# Tuning a minibinder against a Burkholderiales DUF1636 protein

The starting design is a helical minibinder of 93 residues, set against a DUF1636 domain-containing protein from Burkholderiales. Every structure here, and every rise, fall or tie in affinity, is computed rather than measured.

Target sequence: MTTEVLVCVTCRAAEASREAPRAGRLLFEAIQEKAFCDELPLTVRPIECMSGCSRSCTVAFQAPGKHSYLFGDLVADKDSIKQILDCAQLHATSGDGLLPRDKRPERLQNGLIARLPAPLS

Starting design: SIIRTIIMLLLVIIEMPPQRREARKLMKKIMEAEQKGEDEKRAEEFEREAKEIMKLPGFSVKEMEKLIRRDARKKMTPEGAKDVKELYKRLAN

Modelled complex:
């Protein structure tokens, strides 16, 4: 099982019109396309809500047997997309999924909303 | 958009080994066109190329339909899944 990158697709930018594309959907699409083009061994999944919309955009990492992370305050720009995927790859190569703050890319250092231990087996 | 839908269809096709190489090549062509702003005007070209990939030896209708159902649950929004299914039906005919 590979690391899943969960992206909330329902969040809007604070000033976006109701008819504009949601910022979370744009982020999801860009992450999925980049992971595909770079042939990254990650599964990028859309999710409708992780209760982080006040800290939008939000992304989570999860995998069996690993700590899970929920990050907020992300944006759909090229640097953030690269850093999200770099961090997801760190999670994928970590045996227990722990991501110390100083090991995470800059955009994922200060926006951590939640870290959860692996489920009991 | 039709370009996003073609990209998502190729994400399914690439899971079938006989089609994988050609699906990757088309995806890179689409991404290059997106970078140049030419993707929407070349959409019909990209649809035709996707249809040709589906004609390559080893294409399995049964496996494709299985993968579409799986990926609709895992990798697609409900709207995207509907669009991919509609595109696939059009190209398979």
């Amino acid at each position: 099982m590979t690391t899943e990158v969960l992206v909330c697709v329902t969040c809007r930018a604070a000033e976006a019109s109701r008819e504009a594309p949601r910022a979370g959907r744009l982020l999801f699409e860009a992450i999925q396309e980049k992971a595909f083009c770079d042939e990254l061994p990650l599964t990028v999944r859309p999710i409708e809500c992780m209760s982080g919309c006040s800290r939008s955009c939000t992304v989570a990492f999860q995998a069996p047997g690993k700590h899970s992370y929920l990050f907020g305050d992300l944006v759909a720009d090229k640097d953030s997309i690269k850093q999200i995927l770099d961090c997801a790859q760190l999670h994928a190569t970590s045996g227990d999924g722990l991501l110390p703050r100083d090991k995470r890319p800059e955009r994922l250092q200060n926006g951590l909303i939640a870290r959860l231990p692996a489920p009991l087996s | 958009s039709i370009i996003r839908t073609i990209i998502m269809l190729l994400l399914v096709i690439i899971e079938m080994p006989p089609q994988r190489r050609e699906a990757r090549k088309l995806m890179k062509k689409i991404m290059e066109a997106e970078q140049k702003g030419e993707d929407e005007k070349r959409a019909e070209e990209f649809e035709r190329e996707a249809k040709e990939i589906m004609k390559l030896p080893g294409f399995s209708v049964k496996e494709m339909e299985k993968l579409i159902r799986r990926d609709a649950r895992k990798k697609m929004t409900p709207e995207g899944a509907k669009d991919v299914k509609e595109l696939y039906k059009r190209l398979a005919n």

The binder's first two helices lie against a target helix. On helix 1, Arg4 meets the target's Glu29, Gln32 and Glu33, Ile7 rests on Glu33, and Leu11 and Ile14 cover Phe36. From helix 2, Arg24, Met27 and Met31 reach the target's Glu39, Phe36 and Cys37, respectively. Further along, binder Lys75 and Thr77 touch target Gln32 and Pro46. Each variant is compared with the parent sequence, meaning the best design so far.

1. T77M decreases predicted affinity. The binder's loop threonine rests against target Pro46, and with methionine there is no reliable binding pose. The longer side chain may fit this spot poorly.

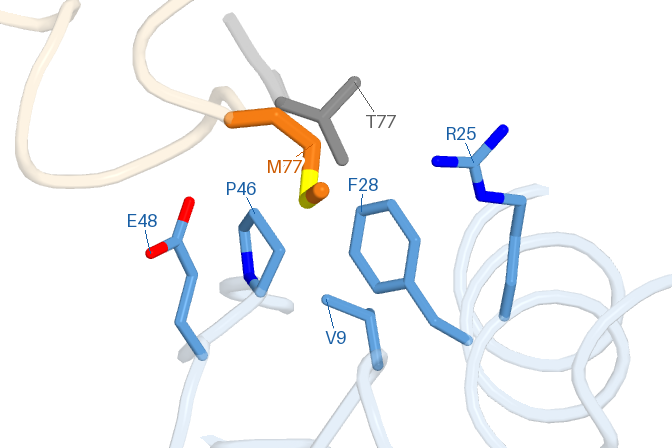
T77M near target Arg25, Phe28 and Pro46, with the old side chain gray, the new one orange and target residues blue. Only one of the repeated predictions is pictured each time, with dashes for its possible hydrogen bonds; a bond that most other predictions lack is treated as absent in the text.

2. R24K+K74H leaves predicted affinity about the same. On helix 2, Lys24 keeps the salt bridge to target Glu39 but loses arginine's packing, while His74 on helix 4 adds a backbone hydrogen bond with target Arg45. The effects may be small or may cancel, and neither swap is kept.

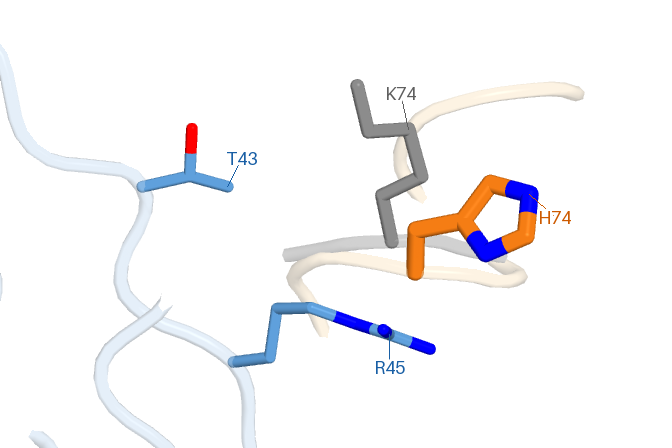
K74H beside target Thr43 and Arg45.

3. With R4N+I14F, predicted affinity decreases. These helix 1 swaps remove the charge that pairs with target Glu33 and enlarge a side chain that touches target Phe36. The binder has no dependable placement, and either swap could be responsible.

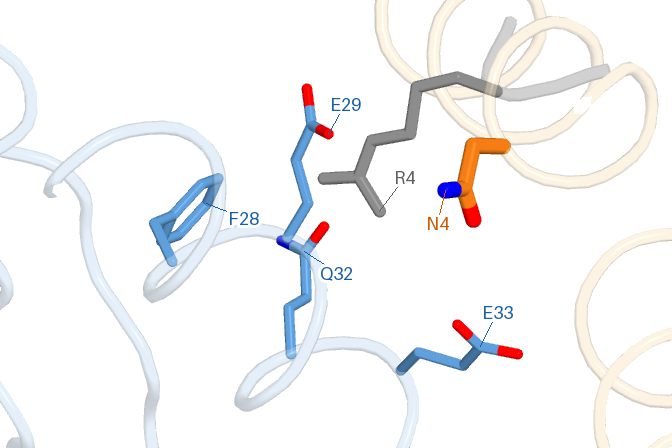
R4N with target Phe28, Glu29, Gln32 and Glu33.

4. R4N alone also decreases predicted affinity and leaves the pose uncertain. Arg4 packs against target Glu29, hydrogen-bonds to Gln32 and forms a salt bridge with Glu33. A short, neutral asparagine probably cannot serve this acidic patch as well.

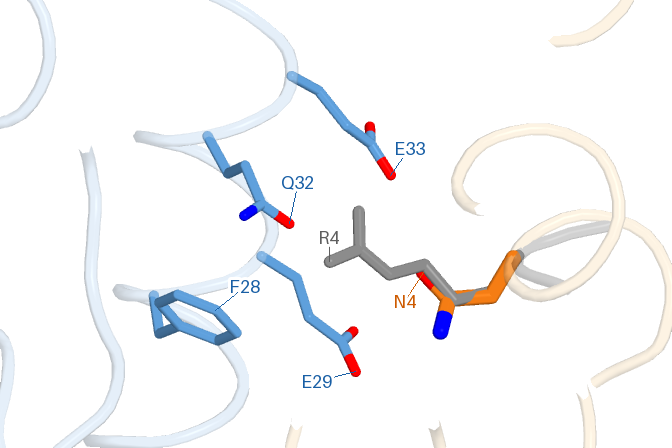
R4N laid onto the parent's pose, near target Glu29, Gln32 and Glu33.

5. Predicted affinity decreases with I14M+E34M. Replacing Glu34 on helix 2 removes a negative charge near target Glu33, which looks helpful, but the other swap alters a contact with target Phe36. No convincing pose emerges, and the two effects cannot be separated.

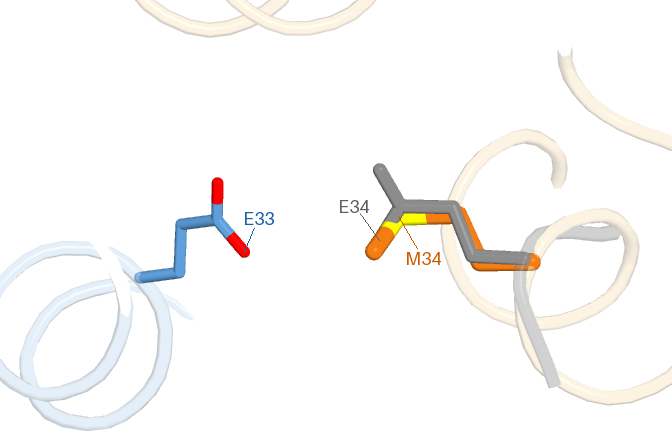
E34M laid onto the parent's pose, beside target Glu33.

6. I7K+Q35E increases predicted affinity and becomes the parent sequence. Lys7 keeps isoleucine's packing against target Glu33 and adds a salt bridge to it. On helix 2, Glu35 pairs with target Lys78, where glutamine had no lasting contact. Both new charges complement the target, so either or both may contribute. The binder also shifts: Arg4 trades its earlier contacts for a salt bridge with target Glu29, Met27 reaches target Glu33, and Arg24 gains packing against target Cys37 and a hydrogen bond to the Phe36 backbone.

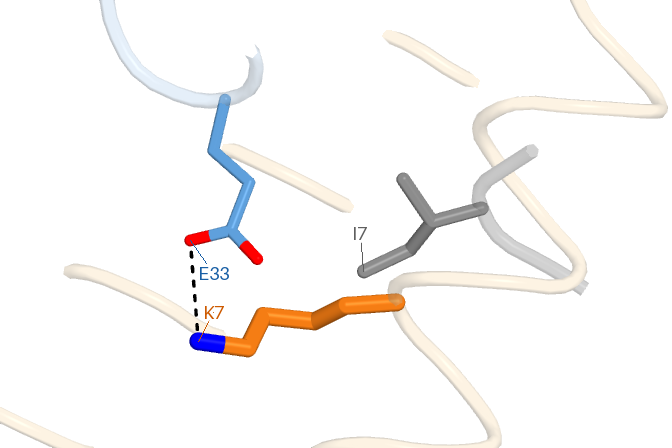
I7K beside target Glu33.

7. R4E+R20M sharply decreases predicted affinity, leaving no reliable pose. Arg20 on helix 2 only grazes target Phe36, whereas Arg4 pairs with target Glu29. Reversing that charge is the likelier cause, though the swaps are not tested separately.

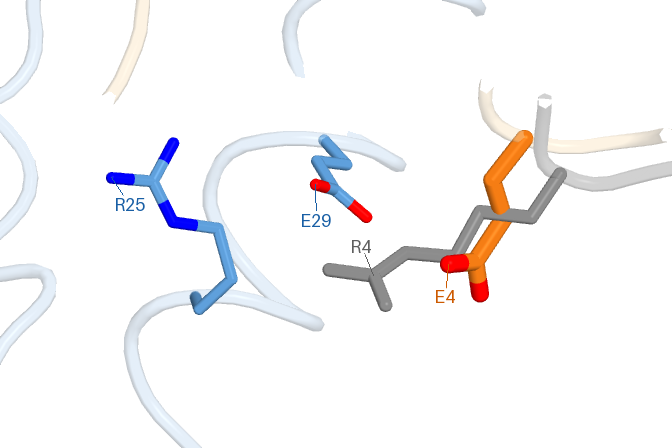
R4E near target Arg25 and Glu29.

8. R24K, now on its own, brings a large decrease in predicted affinity. Arg24 lies across target Phe36, Cys37 and Glu39 and hydrogen-bonds to the Phe36 backbone, and with lysine the placement becomes uncertain. Variant 2 tolerated this swap alongside K74H, so the shifted pose may depend more on arginine's broad, hydrogen-bonding tip.

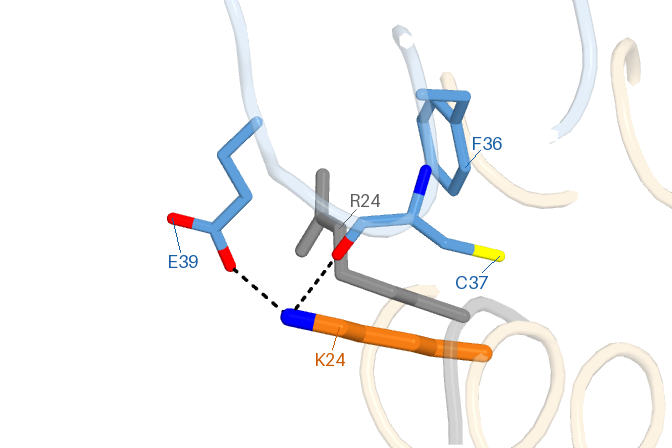
R24K with target Phe36, Cys37 and Glu39.

9. For K7Y+K75L, predicted affinity decreases steeply. Tyrosine cannot reproduce the salt bridge from Lys7 to target Glu33, and leucine replaces a helix 4 residue that makes a backbone hydrogen bond with target Arg25. Without a trustworthy pose, the loss cannot be pinned on either.

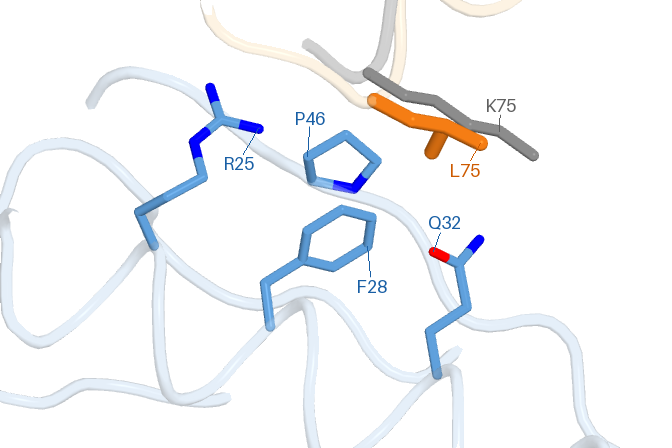
K75L laid onto the parent's pose, among target Arg25, Phe28, Gln32 and Pro46.

10. K74E increases predicted affinity and is carried forward. Both lysine and glutamate at this helix 4 position merely brush target Pro46, so the contacts do not explain the gain.

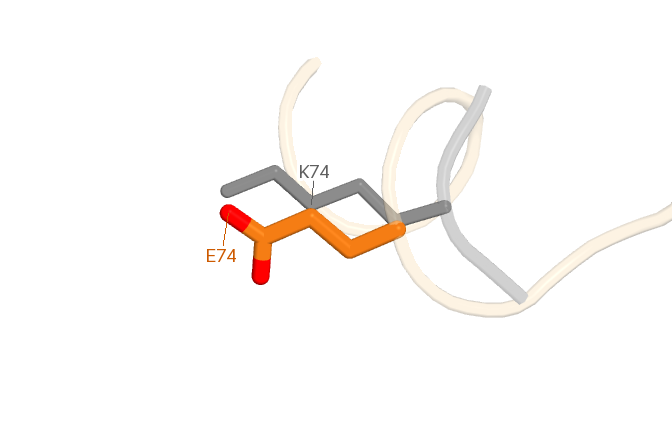
K74E, with no target residue close enough to draw.

11. Predicted affinity decreases with K75Q. Glutamine retains the backbone hydrogen bond with target Arg25, adds a hydrogen bond to Gln32 and packs against Pro46. Those added contacts do not account for a loss, so perhaps lysine's charge or length matters.

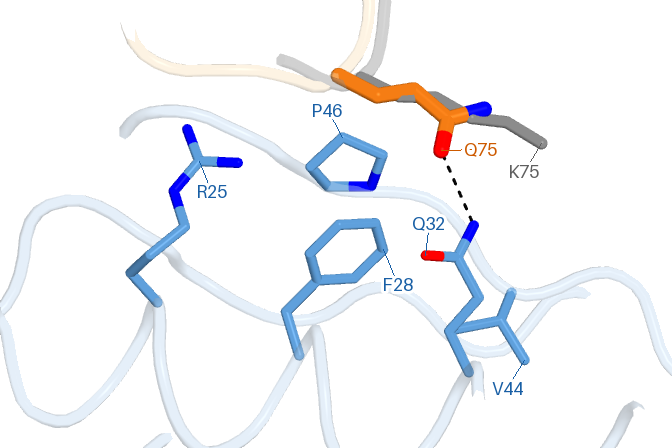
K75Q among target Arg25, Phe28, Gln32 and Pro46.

12. L11N+K75W greatly decreases predicted affinity. Leu11 sits against target Gln32 and Phe36, which the polar Asn11 hardly reaches. Trp75 keeps the backbone bond and adds packing with target Phe28, Gln32 and Pro46. Lost hydrophobic cover on Phe36 is a plausible cause, although the tryptophan may also carry a cost.

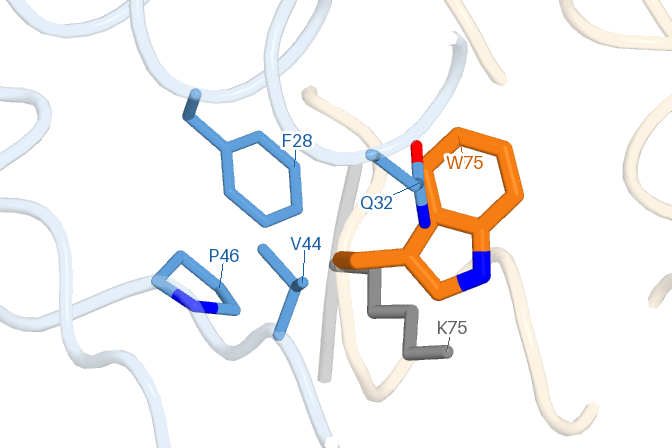
K75W with target Phe28, Gln32, Val44 and Pro46.

13. With M76E, predicted affinity decreases. The binder's loop methionine only skims target Arg25, while glutamate presses against target Glu48. Repulsion between the two acids probably outweighs the new packing, including that of binder Glu35 against target Lys78.

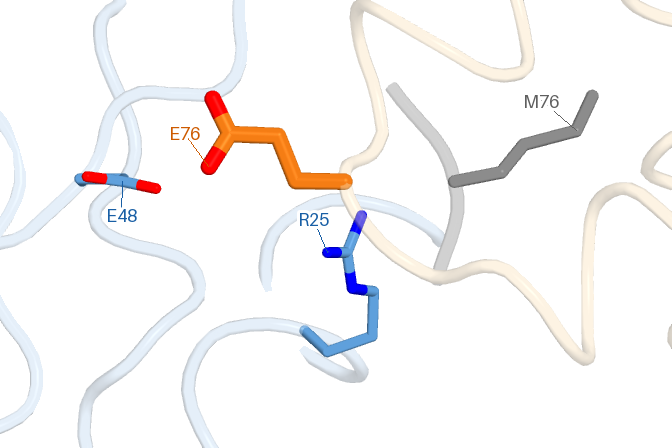
M76E near target Arg25 and Glu48, with the old binder laid onto the new pose.

14. I14G+E35D increases predicted affinity, and both swaps join the parent sequence. Gly14 gives up most of isoleucine's contact with target Phe36, while binder Ala23 now packs against that residue. The shorter Asp35 preserves the salt bridge to target Lys78. Removing bulk may let helix 2 settle closer, but neither swap can be credited alone.

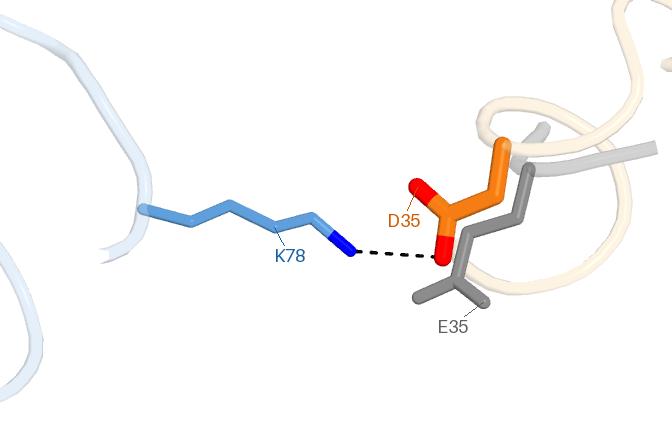
E35D beside target Lys78.

15. M27W+K75T causes a large decrease in predicted affinity, with no dependable pose. Met27 on helix 2 nestles among target Glu33, Phe36 and Cys37, where a rigid tryptophan may not fit. Threonine also replaces Lys75, which by now packs against target Phe28, so both swaps are suspects.

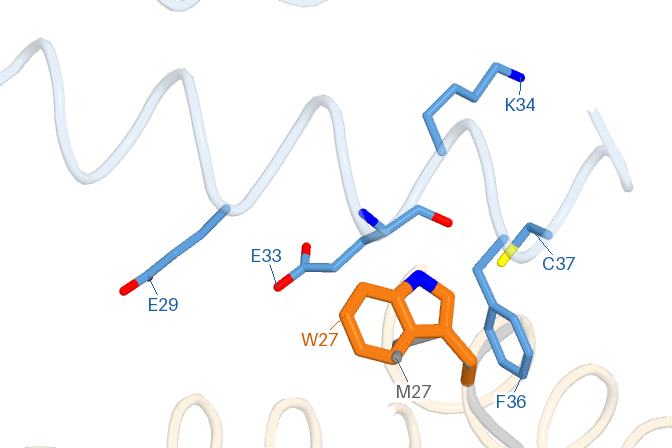
M27W laid onto the parent's pose, near target Glu33, Phe36 and Cys37.

16. Predicted affinity is essentially unchanged by E22K+K85L. These positions, on helices 2 and 5, make no consistent contact with the target before or after. The parent sequence stays.

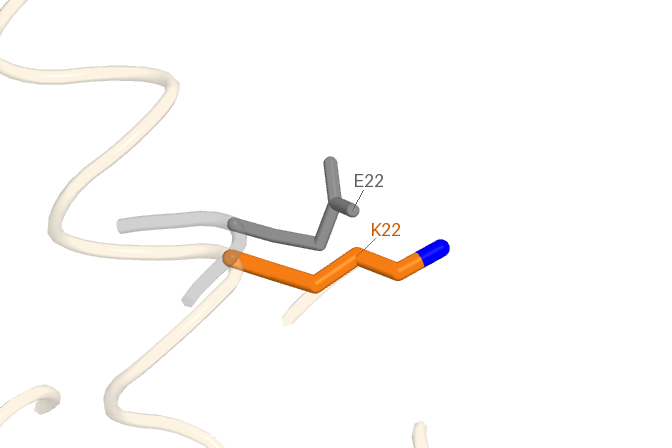
E22K, with no target residue near enough to show.

17. R4L+R24Y decreases predicted affinity sharply. Leu4 still touches target Glu29, and Tyr24 touches target Phe36 and Glu39, but both salt bridges and the hydrogen bond to the Phe36 backbone disappear. Binder Glu34 also comes close to target Glu33. Packing alone seems a poor substitute for charge pairing here.

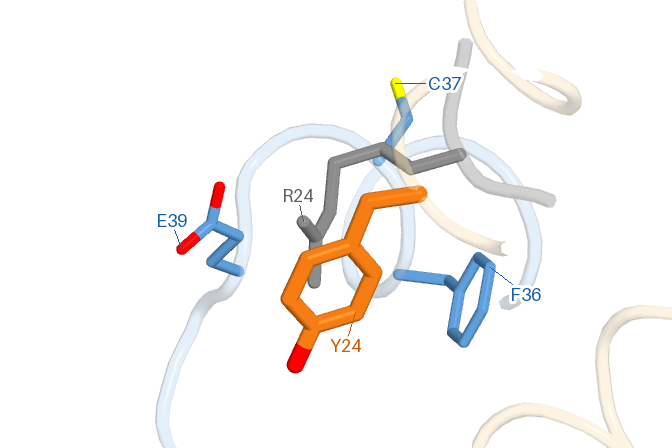
R24Y with target Phe36, Cys37 and Glu39.

18. With T77D, predicted affinity holds about level. Threonine has little contact with target Arg25, whereas aspartate packs against it and sits near the negatively charged Glu29. Binder Lys75 gains a hydrogen bond to target Gln32, and Met76 engages target Arg25 and Pro46. Repulsion may offset these additions, and the swap is not kept.

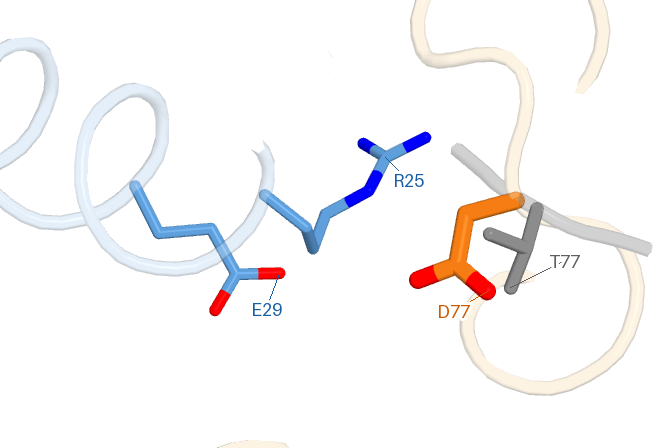
T77D near target Arg25 and Glu29.

The best design overall is variant 14, which carries I7K+I14G+Q35D+K74E and has far higher predicted affinity than the start.

Final design: SIIRTIKMLLLVIGEMPPQRREARKLMKKIMEAEDKGEDEKRAEEFEREAKEIMKLPGFSVKEMEKLIRRDAREKMTPEGAKDVKELYKRLAN

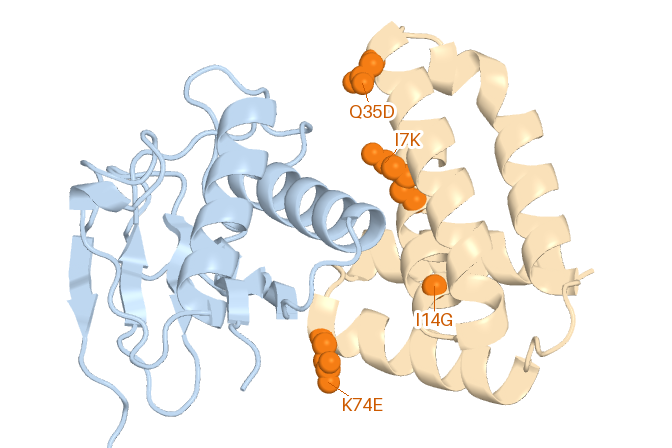
The final complex, with the target pale blue, the binder pale orange and side chains that differ from the start as orange spheres.

Against this target, the predictions favor positive charges along its acidic helix and the adjoining loop: binder Arg4 for Glu29, Lys7 for Glu33 and Arg24 for Glu39. In the final pose, position 24 prefers arginine to lysine. They also favor modest hydrophobic side chains around target Phe36, supplied by Leu11, Ala23 and Met27, with glycine accommodated at position 14.

At the edges, the favored design has an acid at binder position 35 facing target Lys78, lysine at 75 beside target Arg25 and Phe28, and glutamate at 74 for reasons the contacts leave open. Variants fare worse in the predictions when they remove the key positive charges or put an acid beside target Glu48. A polar residue at 11 and a bulky one at 27 also look risky, though each appears only in a paired swap.